The target is a nucleotidyltransferase domain-containing protein from Myxococcota.

Target sequence: MSEVVRALRDALRGRPEVRLAVLFGSFARGTADARSDVDIAVSAPAVDVFSLARDLSEACGREVDVVTLDDPGVPLLSALVRDGVPIHEGRRGAYAEWRSRALSTLEIDLPWYHRMRDAWLSRVAGGR

Starting minibinder: MRSFFEKFFEESAEFFSIEDVIEFKEDMEQLISKERDPEAKRRGEKIVKKFLDDLLEVKEKRQ

Backbone model:
Amino acid sequence: MSEVVRALRDALRGRPEVRLAVLFGSFARGTADARSDVDIAVSAPAVDVFSLARDLSEACGREVDVVTLDDPGVPLLSALVRDGVPIHEGRRGAYAEWRSRALSTLEIDLPWYHRMRDAWLSRVAGGR
Amino acid sequence: MRSFFEKFFEESAEFFSIEDVIEFKEDMEQLISKERDPEAKRRGEKIVKKFLDDLLEVKEKRQ
């Protein structure tokens, strides 16, 4: 576990208002370099995500980008299911429960999203 | 903070117009109107709205 991720886990331990935090992006895939920002998705309805991002950035020494897990769009949800690494659970089982719901959501939404995306790309690629 | 989705559209902003978005919206409304399952229809509407909002946000930033 990298020193950056360890610092983030430690900082989140003091934040019971964060119900779930999931690392994604280059740090989750293991492709981060010295200039990479840290991407974290959180379920924390009572928390200002900009304030949390600032606090986490101070804690780990990297710029942290925080997005909400509450009602993510399909591309983000798909990426979280594919690559996401839980780094904080407000209660035992929070990640497993979230992941189960995420997979059920994607079973329905991902085919619809692909049809829409393909239609859009066809329109812009083929002219008007 | 930018969404994961917005990064993709910033690279393609030069390749579409507001008219493309309007016409695409009309196409998607037709597709949604054909959805017989009420739950699938509601989810499709939500997905399309988010996509359109993201497209319009990208164009506004490029003005």

Every structure and outcome here is a computed prediction, and none has been tested experimentally.

## Candidate 1: S17D

S17D scored about level with the starting design, which remained the template, the best design so far and the basis for the next candidate. Neither serine nor aspartate at this binder loop position kept steady contact with the target, which may be why the added charge mattered little.

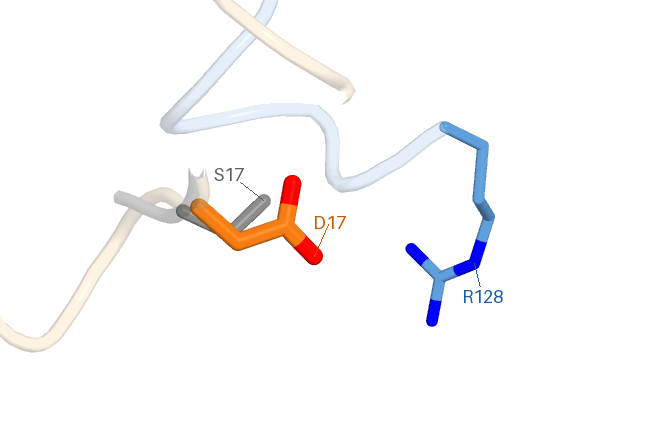
S17D near target R128, with the old side chain gray, the new one orange and target residues blue. These views use one predicted model apiece and draw its polar contacts as dashes; the text goes by what most predictions agree on, which may be fewer bonds.

## Candidate 2: D20Y+F24M

With D20Y+F24M, both in the binder's second helix, computed binding went down sharply. In the template, D20 lay against the target's W120, and F24 covered its M116, A119 and W120. The candidate could not be placed confidently on the target, so its new contacts are unknown, and neither substitution can be blamed alone.

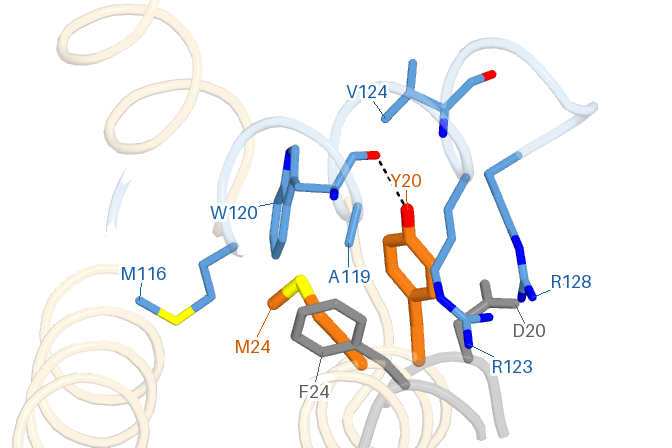
D20Y+F24M with target M116, A119, W120, R123, V124 and R128.

## Candidate 3: V21L+F51W

V21L+F51W scored below the template. In helix 2, leucine turned a glancing contact with target W120 into proper packing. In helix 3, the larger ring at position 51 kept target M116 but left W120 for P75 and Y113. Other contacts shifted too, with binder L31 losing target W112, suggesting that the extra bulk rearranged the interface.

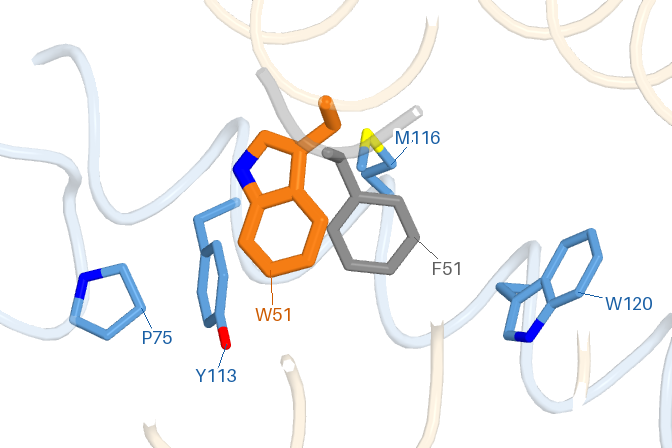
F51W with target P75, Y113, M116 and W120.

## Candidate 4: F24Y

F24Y added just a hydroxyl to the helix 2 ring, and scored far below the template. Tyrosine still packed against target M116, A119 and W120, and even hydrogen-bonded to the M116 backbone. The contacts do not explain the drop, though burying a polar group may have cost more than the bond repaid.

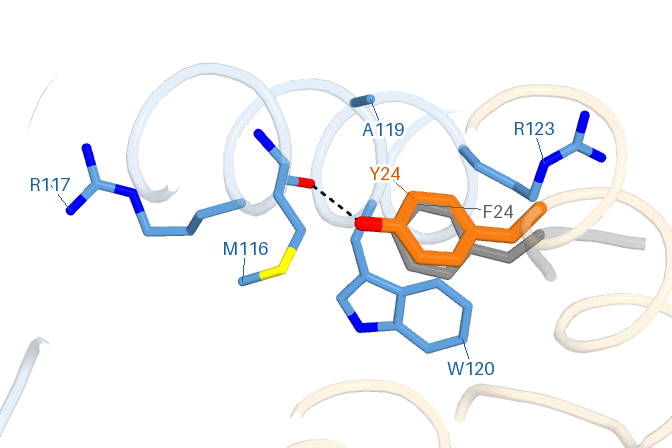
F24Y among target M116, R117, A119, W120 and R123.

## Candidate 5: F24I

Computed binding fell steeply with F24I. Isoleucine touched the target's W120 and R123 but gave up M116 and A119. Taken with the tyrosine result, this suggests that the site prefers a side chain that is both flat and nonpolar, as phenylalanine is.

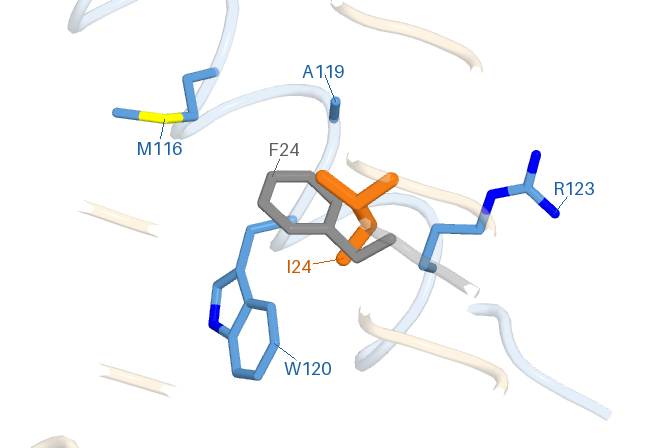
F24I with target M116, A119, W120 and R123.

## Candidate 6: F5V+R43H

The pair F5V+R43H came in below the template. Binder loop position 5 went from no steady contact to grazing target P75. In helix 3, R43 had rested on target I108 and formed a salt bridge with D109; histidine touched both but offered a hydrogen bond instead. Losing the charge pairing is a plausible cause, though it was not isolated.

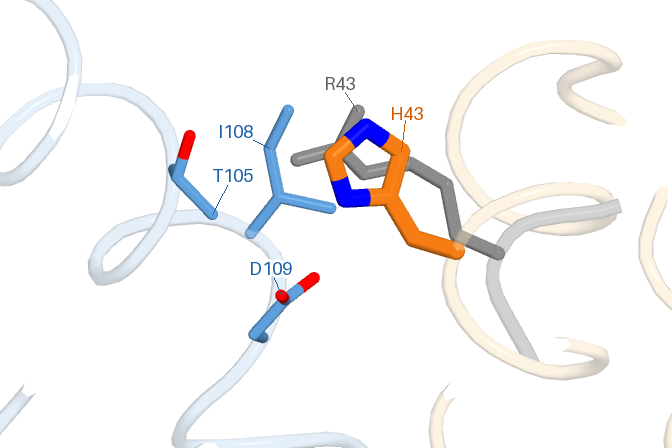
R43H beside target T105, I108 and D109.

## Candidate 7: D27S+F51L

D27S+F51L sent computed binding far down, leaving no reliable placement on the target. Serine removed the helix 2 charge that had paired with target R123, while leucine replaced the helix 3 ring that had covered target M116 and W120. Either loss, or both, could be responsible.

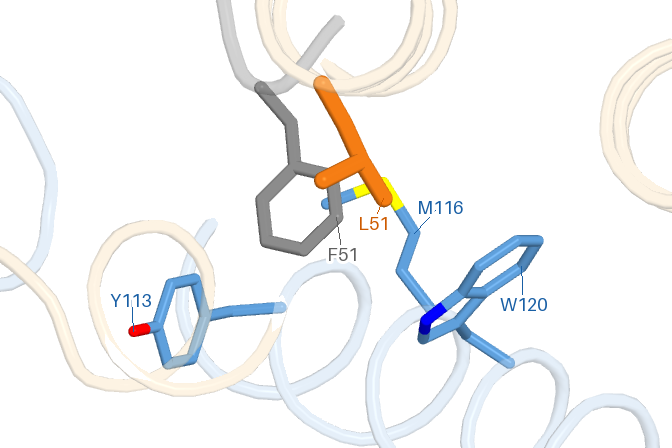
F51L with target Y113, M116 and W120.

## Candidate 8: F4Q+I47T

F4Q+I47T landed far below the template. Glutamine lost the contact that the binder's F4 had made with target P75. In helix 3, I47 had reached target V74, D109, Y113 and M116, whereas the smaller threonine kept only M116. Both substitutions made nonpolar side chains polar, probably weakening the hydrophobic packing.

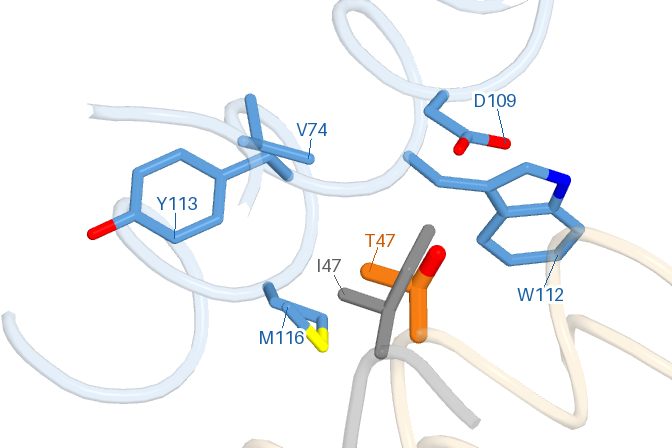
I47T among target V74, D109, W112, Y113 and M116.

## Candidate 9: R43I+L55F

Computed binding went down a long way with R43I+L55F in helix 3. Isoleucine packed against target I108 and W112 but could not keep the salt bridge to D109. Phenylalanine met target W120, as leucine had. The bridge from binder K46 to target D71 also disappeared, so lost charge pairing may have contributed.

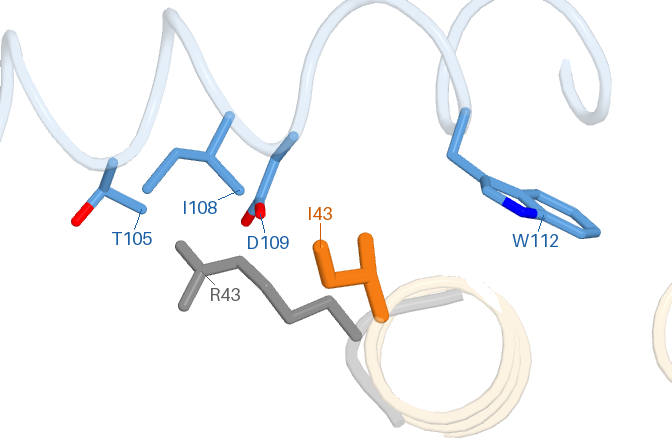
R43I with target T105, I108, D109 and W112.

## Candidate 10: R43H+K46Y

R43H+K46Y scored far below the template, and no trustworthy bound arrangement emerged. The binder's R43 and K46 had formed salt bridges with target D109 and D71, respectively. Histidine is mostly neutral and tyrosine is uncharged, so helix 3 presumably became a poorer match for those acidic residues.

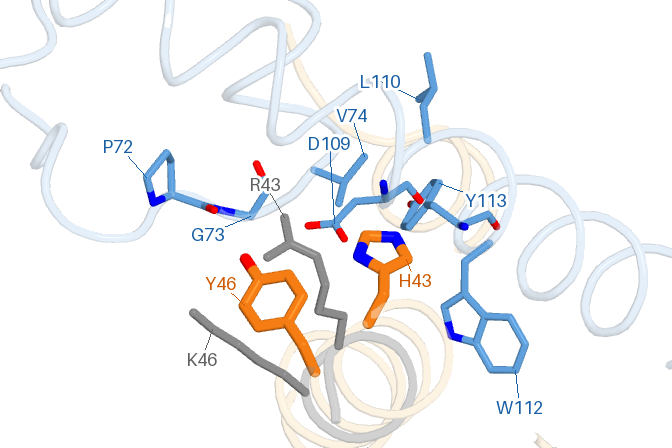
R43H+K46Y laid onto the template's pose, with target P72, G73, V74, D109, L110, W112 and Y113.

## Candidate 11: M1N+F4M

M1N+F4M, in the binder's opening loop, left computed binding essentially unchanged. Position 1, previously without a steady partner, now brushed target S26, R29 and D39, while position 4 lost target P75. That tolerance hints that I47T was the more damaging half of candidate 8. The starting design stayed the template.

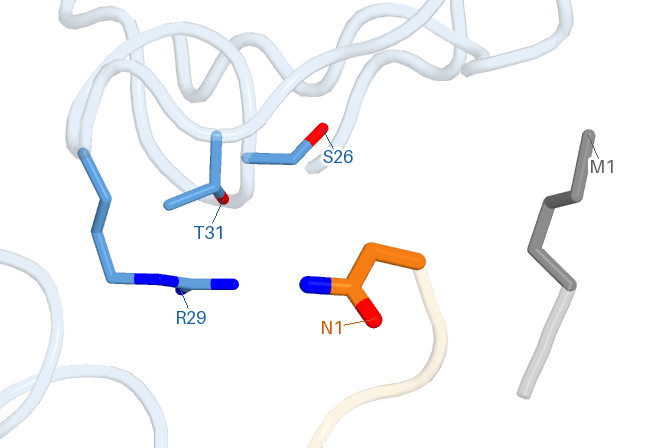
M1N near target S26, R29 and T31, with the old binder laid onto the new pose.

## Candidate 12: F51I

On its own, F51I drove computed binding down sharply. The phenylalanine had lain against target M116 and W120, and with isoleucine the binder's placement became uncertain. A shorter, branched side chain probably cannot replace that ring. Candidates carrying leucine or tryptophan here had also lost ground, although each had another substitution.

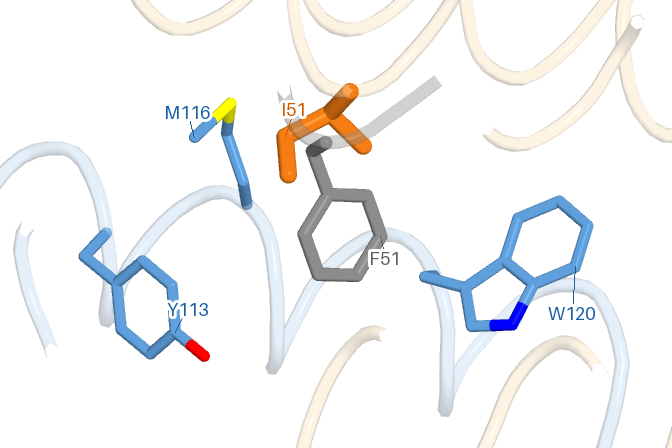
F51I with target Y113, M116 and W120.

## Candidate 13: M28Y

M28Y, in helix 2, scored below the template. Tyrosine retained methionine's contact with target M116, hydrogen-bonded to its backbone and reached W112. Meanwhile, binder L31 lost its hold on W112, so the rigid ring may have displaced a neighbor that flexible methionine accommodated.

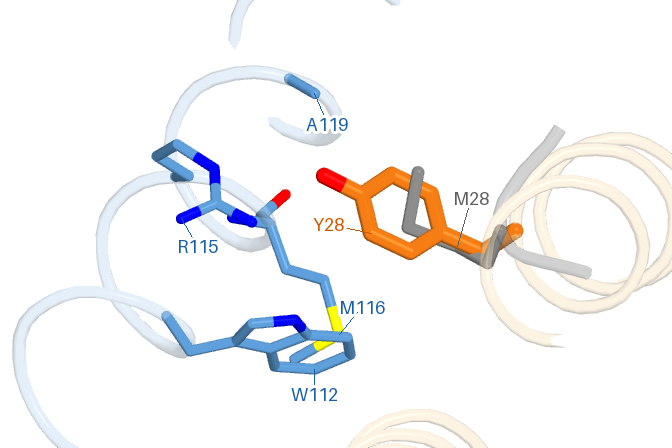
M28Y with target W112, R115, M116 and A119.

## Candidate 14: E23K+A40K

With E23K+A40K, computed binding went up, and this candidate became the template. In helix 2, position 23 exchanged a salt bridge with target R123 for packing against it. In helix 3, position 40 had lacked steady contact and now made a backbone hydrogen bond to target W112. That bond may have helped, whereas placing lysine beside arginine is harder to rationalize, but neither substitution was tested alone.

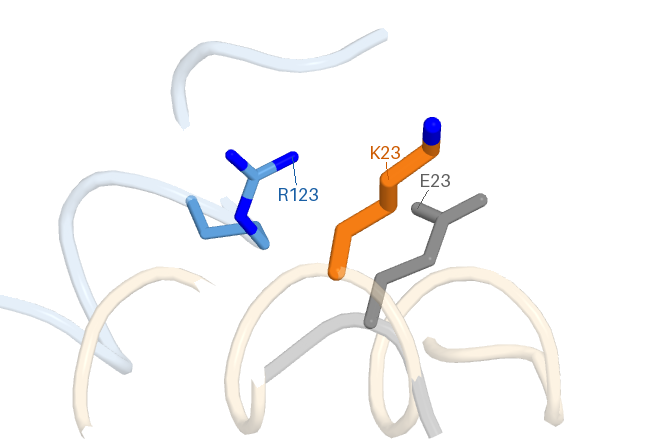
E23K beside target R123.

## Candidate 15: E6P

E6P scored above the new template and was carried forward with both lysines. Glutamate in the binder's opening loop had no steady partner, but proline settled against target P75. Elsewhere, binder F4 gained target L76, binder M28 reached target W112, and binder S12 hydrogen-bonded to target W120. Proline restricts the backbone, so it may have organized the loop as well as adding nonpolar surface.

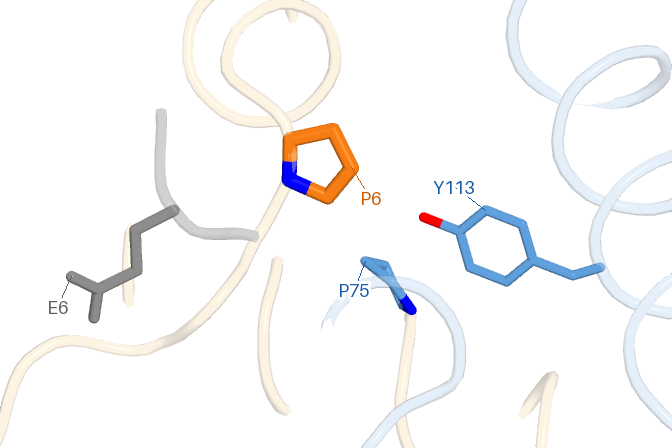
E6P near target P75 and Y113, with the old binder laid onto the new pose.

## Candidate 16: R43N

Computed binding went down when R43N was made in the updated template. Short, neutral asparagine only grazed target I108 and D109, giving up arginine's packing and salt bridge. The bond from binder S12 to target W120 vanished too. This lone substitution supports the idea that reach and positive charge matter at position 43.

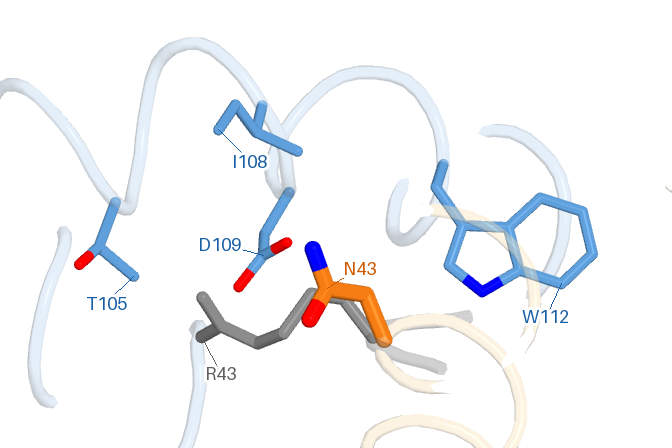
R43N with target T105, I108, D109 and W112.

## Candidate 17: S12D+R43K

S12D+R43K fell far below the template. Lysine preserved both the packing on target I108 and the salt bridge to D109. In helix 1, however, aspartate scarcely reached target W120, where serine had packed and hydrogen-bonded, and binder F8 lost target L121. The contacts point toward S12D, without clearing R43K.

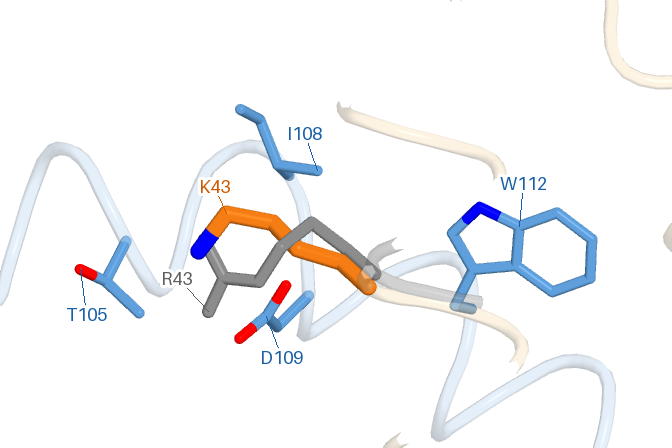
R43K with target T105, I108, D109 and W112.

## Candidate 18: D27E

Lengthening a helix 2 side chain with D27E brought computed binding down. The salt bridge to target R123 survived, and binder R2 gained one with target D65, so the contacts offer no clear explanation. The template kept its aspartate.

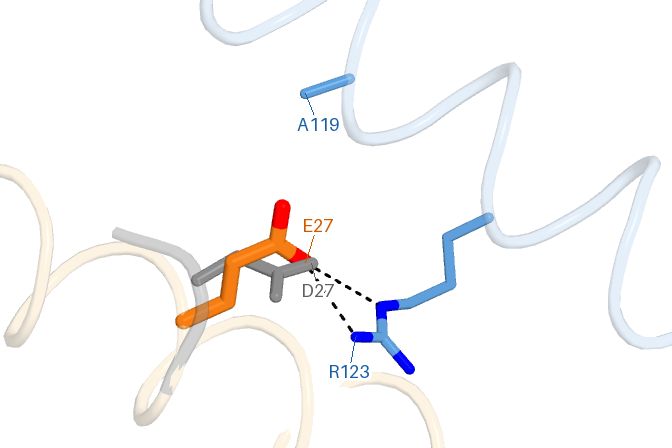
D27E near target A119 and R123, with the old binder laid onto the new pose.

## What this target wants

The best design overall was candidate 15, which carried E6P+E23K+A40K and scored above the start, with a confidently predicted interface.

Final sequence: MRSFFPKFFEESAEFFSIEDVIKFKEDMEQLISKERDPEKKRRGEKIVKKFLDDLLEVKEKRQ

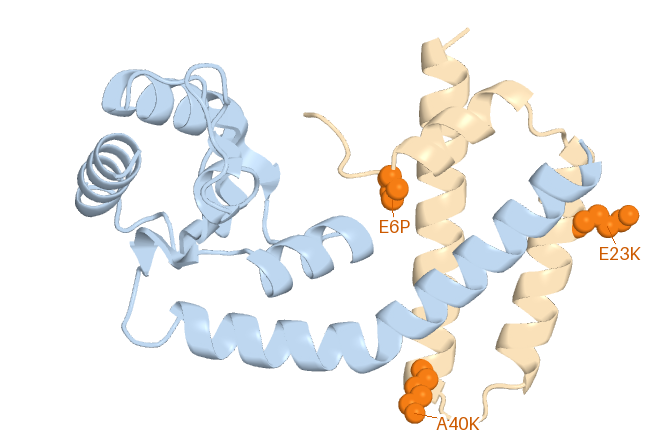
The final complex, with the target pale blue, the binder pale orange and the side chains of E6P+E23K+A40K as orange spheres.

The predictions favor a nonpolar face laid over the target's W112, Y113, M116 and W120. On the binder, that means phenylalanine at 24 and 51, flexible methionine at 28 and, on less direct evidence, isoleucine at 47. Around this core, they favor keeping binder R43, K46 and D27 paired with target D109, D71 and R123, respectively. They also favor proline at 6 against target P75, the lysines at 23 and 40 taken together, and probably a small, neutral serine at 12 beside target W120.

The changes to avoid, by these predictions, are reshaping the core rings, making core side chains polar and stripping positive charge from helix 3. Even conservative substitutions deserve caution: F24Y and D27E kept their original contacts, and both lowered computed binding.